Substitutions in a minibinder against 2-dehydropantoate 2-reductase

The starting design is a 63-residue minibinder with three helices, modelled against 2-dehydropantoate 2-reductase from Desulfacinum hydrothermale (possibly just one domain of it).

Target: MDRILDLFQKAEIEAEVSSNIQQVLWSKFLFICGVHGVSTLSRSTLGLVLACPETREILTGVMREVEALARKRGVGLPEGVVEGAMDLAQSYNKRFKPSMLRDLEWRRKTEIEALNGMVVRMARELGVPTPYNEVIYAVMRLENKKIENPVWAGQLAADD

Starting design: SDEFFKAIEVFFKIFAGSPSTPEEIEELYRLFQLFFEDDGFDNISFEEFIKLFDAYKEYRKKQ

Computed backbone of the complex, before any changes:
Amino acid sequence: MDRILDLFQKAEIEAEVSSNIQQVLWSKFLFICGVHGVSTLSRSTLGLVLACPETREILTGVMREVEALARKRGVGLPEGVVEGAMDLAQSYNKRFKPSMLRDLEWRRKTEIEALNGMVVRMARELGVPTPYNEVIYAVMRLENKKIENPVWAGQLAADD
Amino acid sequence: SDEFFKAIEVFFKIFAGSPSTPEEIEELYRLFQLFFEDDGFDNISFEEFIKLFDAYKEYRKKQ
Repeated sequence: MDRILDLFQKAEIEAEVSSNIQQVLWSKFLFICGVHGVSTLSRSTLGLVLACPETREILTGVMREVEALARKRGVGLPEGVVEGAMDLAQSYNKRFKPSMLRDLEWRRKTEIEALNGMVVRMARELGVPTPYNEVIYAVMRLENKKIENPVWAGQLAADD
Repeated sequence: SDEFFKAIEVFFKIFAGSPSTPEEIEELYRLFQLFFEDDGFDNISFEEFIKLFDAYKEYRKKQ
């Protein structure tokens, strides 16, 4: 406990480092939202998402929406941050499955509320358009509801 | 490391800026696990996370 408090106090003294850290964290957030969101929406490996032009476009779109959100909050992200994130994604093993996709494949509740859902909520407060994130959020929220309420889902899916 | 703990503090500044309901705290916990899984924190317990978040809130009150 005392070490944690010391580190927080020291971090405030290094304001320049803190600003750089915000850029790093927002860059990581846009990567995570894009990769987990689009892979899970498409039920596909990252390599497939990148190889298909239409899903590749959705991936960059998700990332650009998060970039716009960060800038609206005053974070000075470097120019080309989305291109850098796409380069990073391209460097991954093409069979990579992010943990959100693995959770969906095992019918476990996904982290959609913490990822694309958080983007949508923050963006609505600030008036930032996030239509790609909104579609991913809506679809995956329905998937979570089906996982959490299988009887409800079965009743609506079974045509009598 | 010191840079890792600075990253945790900035993470909370970015993502825990509003009053947090129990649902929002759980969402924050899951986001934390994803952000820091490469640092071995995908297995952090909820209790450990709550202690960390409480330490952050105490730090903020003293500022």

The binder's first two helices lie across a largely hydrophobic surface. From helix 1, V10, I14 and F15 cover target I21, Q22, L25, W26, F29, M118 and M122. From helix 2, L31, L34 and F35 meet target L25, K28, F29, I32, A114, L115 and M118. Helix 3 reaches the target's N-terminal helix through L52 and Y59, while K6 and E27 form salt bridges with target E14 and R121.

All structures and outcomes here are computed, and none has been checked in the lab. Each trial is compared with the working design, meaning the best so far. Residues are the binder's unless marked as the target's.

1. The likely effect of A7→T/E27→M/L34→P/F35→L is that binding gets much weaker. The model cannot place the variant reliably, so only the old contacts offer clues. Proline is a natural suspect, since it interrupts backbone hydrogen bonding in helix 2 where L34 meets target L115. M27 also cannot keep the salt bridge to target R121, and the substitutions cannot be separated.

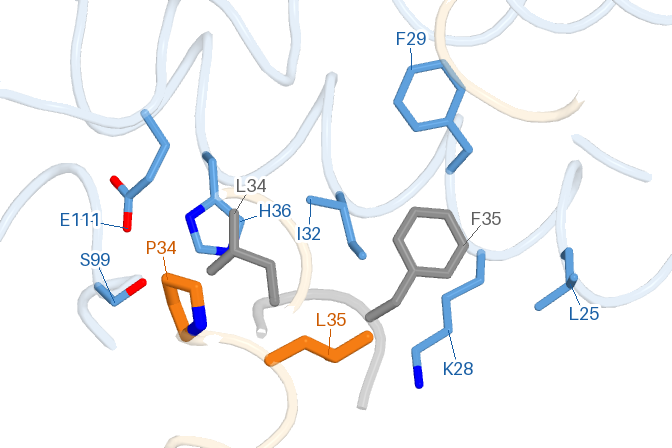
F35→L and L34→P laid onto the earlier pose near target K28, F29, I32 and H36, with old side chains gray, new ones orange and target residues blue. Each close-up shows one of several predicted models, with close polar atoms joined by dashes; the text counts only contacts that most of the models share.

2. For predicted binding, F15→L/Y59→N is very harmful, and no dependable pose emerges. F15 normally rests against target F29, M118 and M122, while Y59 lies against target F8 and Q9 and hydrogen-bonds to their backbone. Both replacements are smaller and nonaromatic, so either site may be left underfilled.

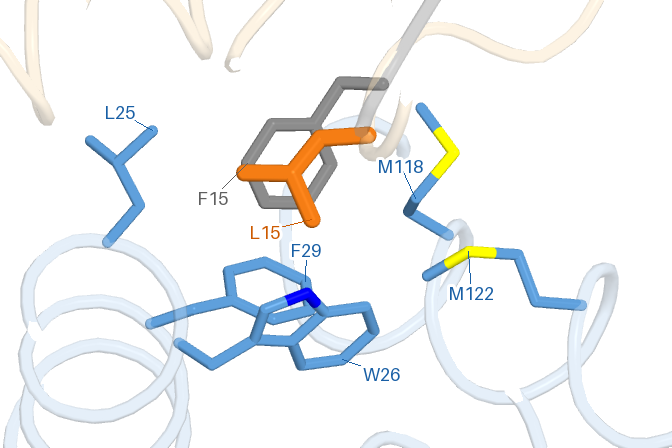
F15→L with target F29, M118 and M122.

3. My guess from the modelling is that F15→S/Q63→F greatly weakens binding. The placement is again uncertain. Terminal Q63 has no lasting contact to lose, which points toward position 15: a small, polar serine is a poor substitute for a ring among the target's phenylalanine and methionines.

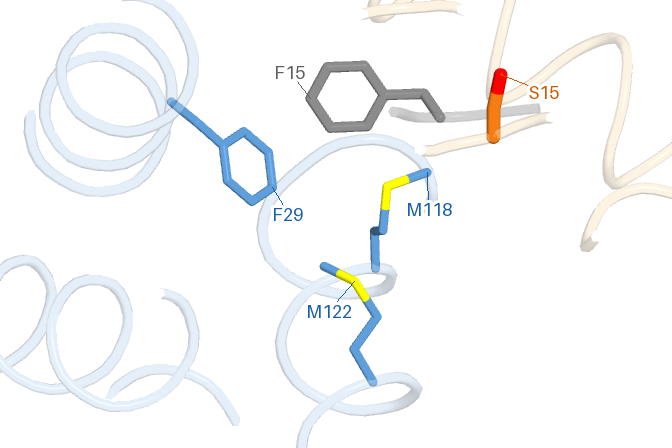
F15→S beside target F29, M118 and M122.

4. F5→W/A7→M/L34→E/K51→T may render the binder less potent than the working design, according to the prediction. W5 moves from target L7 to F8, M7 settles against target I21, V24 and L25, and T51 grazes target M1. E34 exchanges hydrophobic contact with target L115 for hydrogen bonds to target H36 and S99, but brings a negative charge close to target E111. That repulsion could outweigh the gains. E27 also loses touch with target A114.

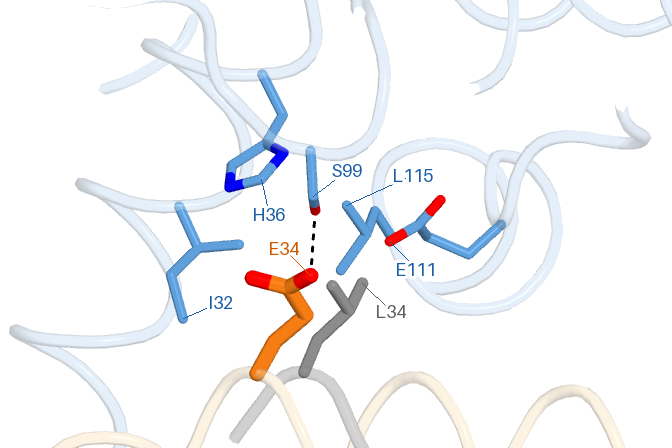
L34→E among target H36, S99, E111 and L115.

5. Computed for I14→T/L31→Y: much weaker binding to the target. There is no trustworthy pose to inspect. Threonine offers less hydrophobic surface where I14 meets target L25 and W26, and tyrosine puts a ring and hydroxyl where L31 fits against target F29, A114 and M118. Either could spoil the fit.

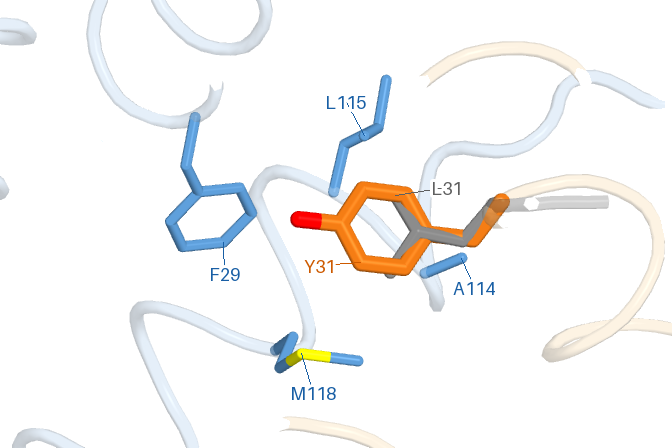
L31→Y with target F29, A114 and M118.

6. What the F5→Y/Y56→F variant is predicted to do to binding is reduce it. Y5 keeps the contact with target L7 and adds target K10, while F56 reaches target F8, which Y56 does not steadily do in the starting design. These contacts look like gains and do not explain the result.

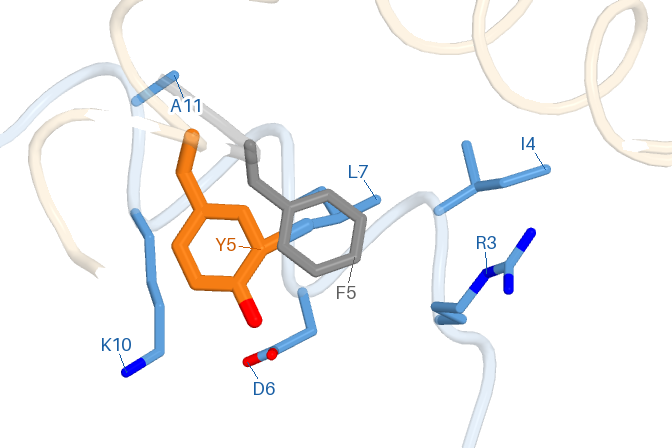
F5→Y near target L7 and K10.

7. The likely effect of V10→Q/L31→N/K51→Y/Q63→N is that binding gets far weaker, with no reliable placement. K51 and Q63 make no persistent contacts, so the other sites are more suspect. Glutamine is longer and more polar than the valine nestled against target I21, Q22 and L25, and asparagine brings an amide to the hydrophobic patch around target F29.

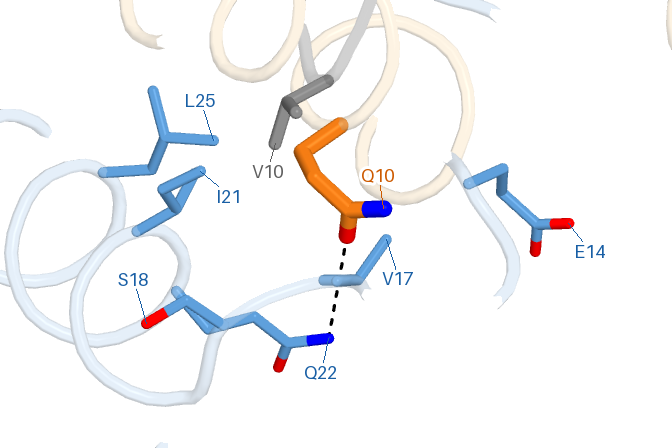
V10→Q next to target I21, Q22 and L25.

8. For binding as modelled, E27→F/F35→L/A55→S/Y56→F is severely harmful, and the pose is unresolved. F27 cannot pair with target R121, L35 removes a ring from target L25, K28, F29 and I32, and S55 adds polarity near target L5 and F8. Trial 1 also combines E27's removal with F35→L, so neither trial tells these apart.

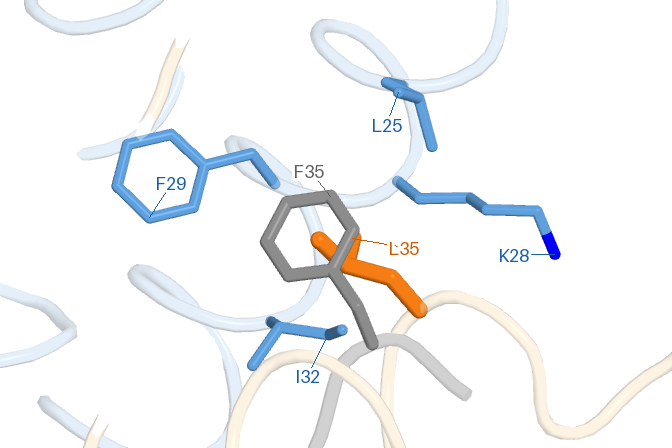
F35→L facing target L25, K28, F29 and I32.

9. Going by the model, my guess is that K6→W/A7→W weakens binding. K6's salt bridge to target E14 is no longer possible, and adjacent tryptophans must find room near target I21. Crowding is plausible, though the pose is too uncertain to show it.

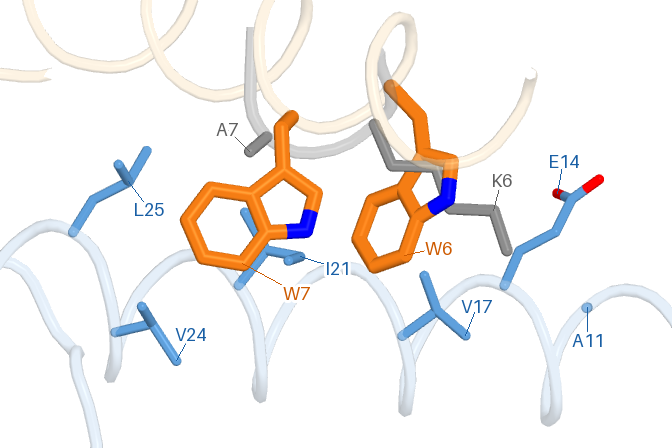
K6→W and A7→W near target E14, I21 and L25.

10. E9→I/F11→D may render the binder less potent than the working design in the model. I9 finds no steady partner. D11 hydrogen-bonds to target S18 and touches target I21 and Q22, and the binder shifts. F15, F36 and D39 pick up target W26, L25 and K28 respectively, but K6 and V10 leave target I21, and V10 also leaves target L25. F11 has little target contact to begin with, so its ring may mainly support the binder's own fold.

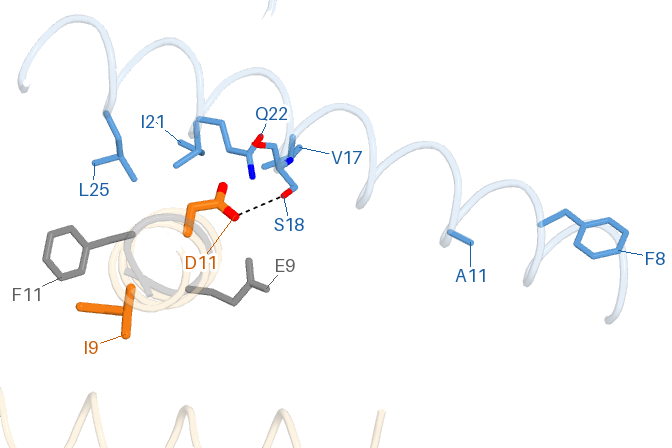
F11→D and E9→I with target S18, I21 and Q22.

11. Computed for K6→R/E9→V: tighter binding to the target. R6 keeps the salt bridge to target E14 and the contact with target I21, and adds target A11. V9 meets target F8, A11 and E12, where E9 has no steady contact. K13 and R60 now pair with target E12, and E58 touches target L5. Replacing an acid with a compact hydrophobic residue plausibly suits this acidic edge, although neither substitution is tested alone. This becomes the working design.

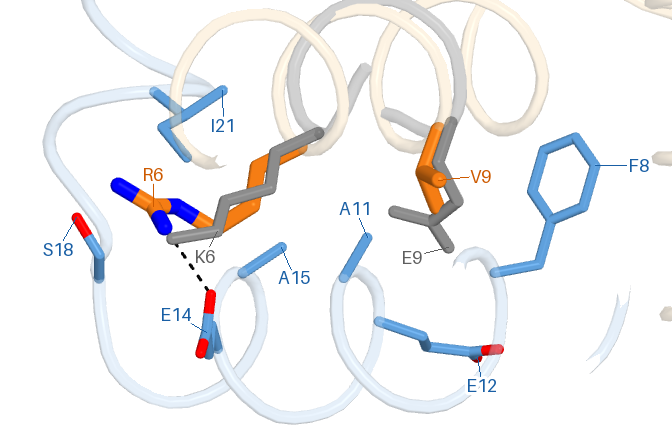
K6→R and E9→V against target F8, A11, E12 and E14.

12. What the G17→K/L34→F variant does to predicted binding is essentially nothing. K17 makes a salt bridge from the loop to target E125. F34 retains the leucine's contacts with target I32 and L115 and adds target H36 and E111. The ring apparently fits, but the added contacts bring no net benefit, and the working design stays.

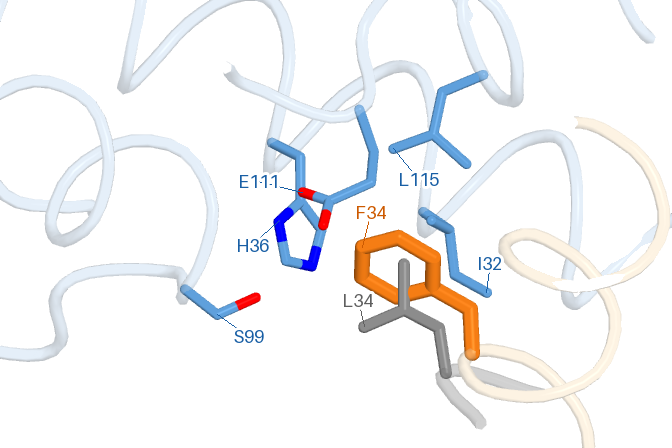
L34→F with target I32, H36, E111 and L115.

13. The likely effect of A7→L/I14→K/L52→F/E58→D is that binding gets much weaker. L7 gains contact with target I21, V24 and L25, but F52 and D58 only brush target F8 and L5, which their predecessors rest against. K14 abandons target L25 and W26 for M122 and sits near the positive target R73. Lost hydrophobic contact plus repulsion makes it my main suspect, despite new salt bridges from K13 and R30 to target E16 and E111.

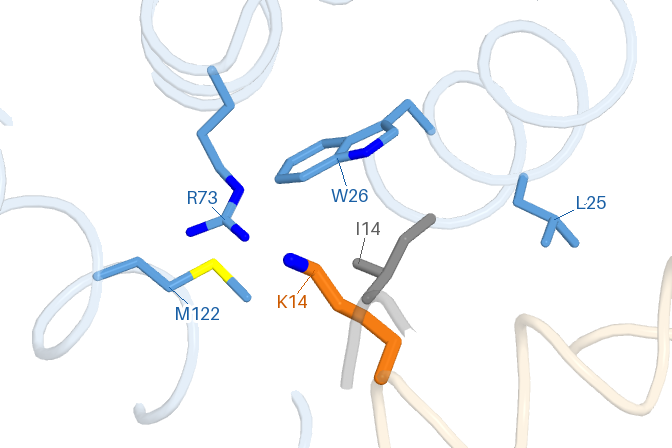
I14→K among target L25, W26, R73 and M122.

14. For predicted binding, K13→H/L34→F is inconsequential. H13 loses the salt bridge to target E12, and F34 trades target I32 for H36 and E111 while keeping target L115. The pose shifts, with I14 gaining target Q22 and a backbone hydrogen bond to target R73, and R6 losing target A11 and I21. Gains and losses may cancel, and neither substitution is kept.

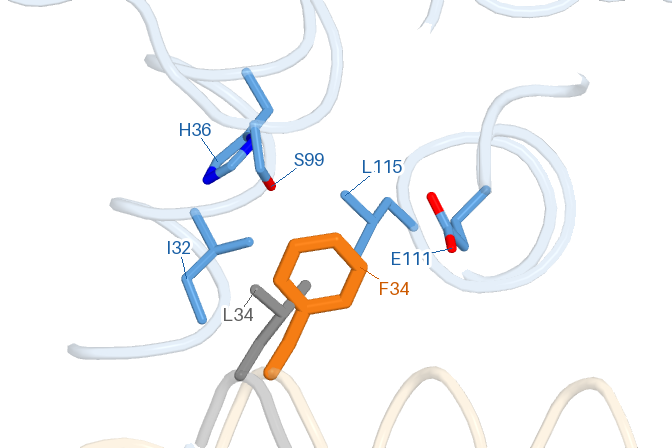
L34→F near target H36, E111 and L115.

15. My guess from the calculation is that R6→A/R30→T strengthens binding. A6 still touches target A11 and E14 but gives up the salt bridge and target I21. T30 keeps target E111 and adds target A114, while E58 loses target L5. The contacts explain little of the gain, though shorter side chains have less flexibility to lose on binding. Both substitutions carry forward.

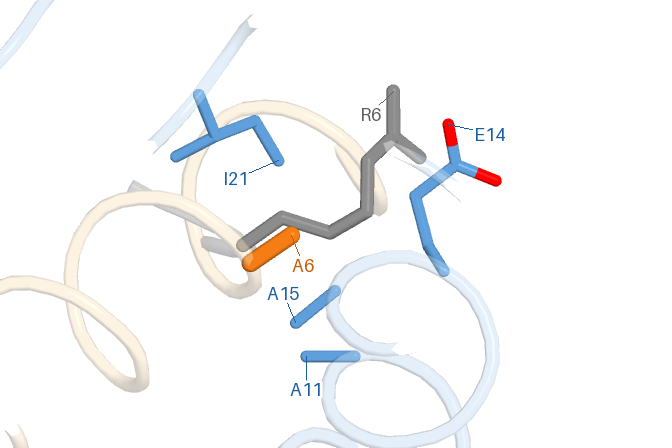
R6→A beside target A11, E14 and I21.

16. I14→D/L34→I may render the binder far less potent than the working design, as computed. The model finds no convincing pose. Aspartate would put a charge against target L25 and W26, which fits the poor results of variants carrying threonine or lysine here. Isoleucine's branching near the backbone might also disturb helix 2 by target I32 and L115.

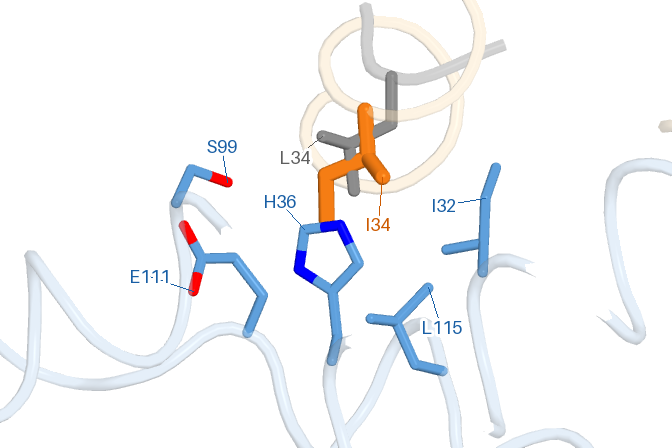
L34→I with target I32 and L115.

17. Computed for A7→L/A55→M: weaker binding to the target. L7 only skims target I21 and L25 this time, as alanine does. M55 loses the contacts A55 makes with target I4 and F8, suggesting that a long side chain does not fit this close approach. L34 also swaps target I32 for E111.

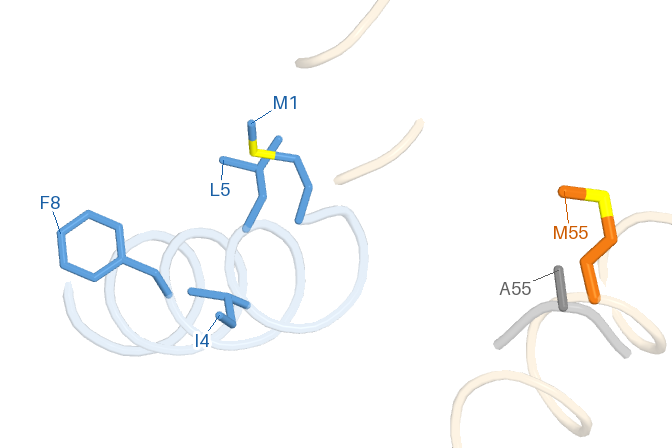
A55→M near target I4 and F8.

18. What the A7→Y/V10→T/F35→L/Y56→W variant is predicted to do to binding is improve it. Y7 lies against target I21, V24 and L25, which alanine hardly reaches. T10, shaped much like valine, keeps target I21, Q22 and L25. L35 holds target K28, F29 and I32 but loses target L25 and the backbone hydrogen bond to target K28. W56 stays on target F8, and F5 joins it there, while A6 loses target A11 and E14.

Y7 may cover surface that the smaller L35 vacates, but methionine and leucine reach the same target residues in losing variants, so I cannot credit it alone. F35→L is evidently tolerable in this setting. All four substitutions enter the working design.

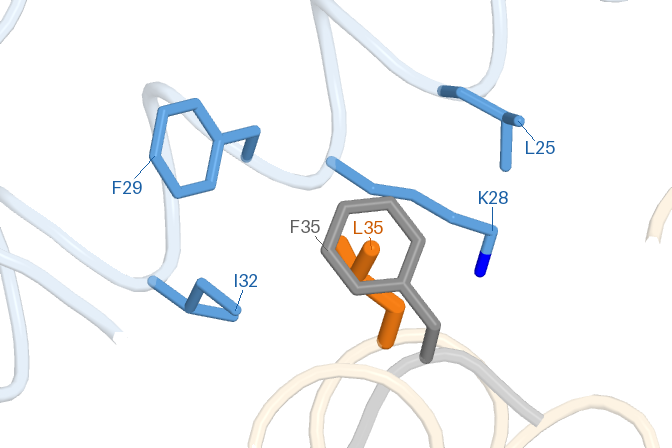
F35→L against target K28, F29 and I32, with target L25 nearby.

19. The likely effect of G17→K/Y59→F is that binding gets neither stronger nor weaker. K17 again pairs with target E125. F59 keeps target F8, Q9 and E12 but loses the tyrosine's hydrogen bond to target E12. Taken with trial 2, this suggests the ring matters more than the hydroxyl, unless K17 masks a loss. The working design is unchanged.

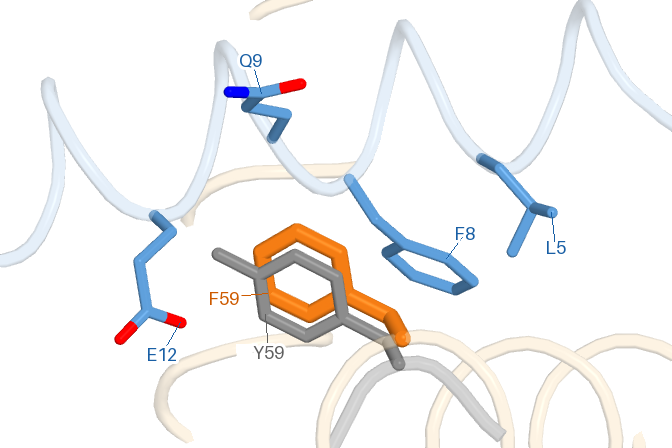
Y59→F with target F8, Q9 and E12.

The best design overall comes from trial 18 and carries K6→A/A7→Y/E9→V/V10→T/R30→T/F35→L/Y56→W. Its predicted binding is far better than the starting design's, and its interface is modelled with confidence.

Final design: SDEFFAYIVTFFKIFAGSPSTPEEIEELYTLFQLLFEDDGFDNISFEEFIKLFDAWKEYRKKQ

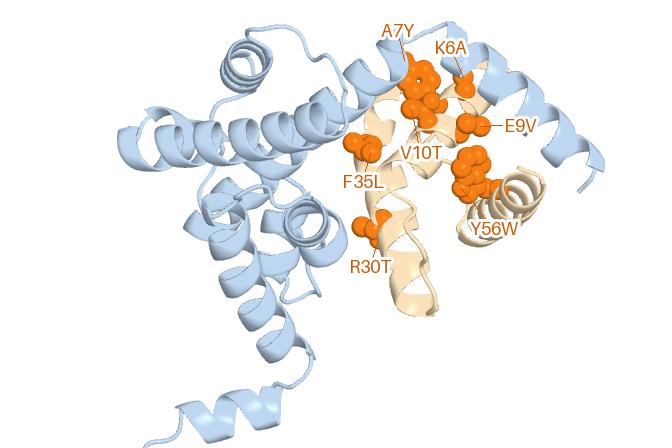
The final complex, with the target pale blue, the binder pale orange and side chains that differ from the start as orange spheres.

The predictions favor a hydrophobic center on target L25, W26, F29 and M118, supplied by I14, F15 and L31. Every variant that replaces one of these does far worse, though always alongside other substitutions. Around that center, the favored design has tyrosine at 7, a compact branched residue at 10 and leucine at 35. Position 34 takes leucine or phenylalanine against target L115.

A second patch centers on target F8, surrounded by F5, V9, a small A55, W56 and an aromatic residue at 59. Short side chains work at 6 and 30. K13 and R60 complement target E12, and D39 complements target K28, but the extra salt bridge from position 17 brings no net predicted gain.

The predictions argue against charge or polarity at 14, a smaller residue at 15, tyrosine or asparagine at 31, proline or an acid at 34, an acid at 11 and a long side chain at 55. They also give reason for caution about replacing E27.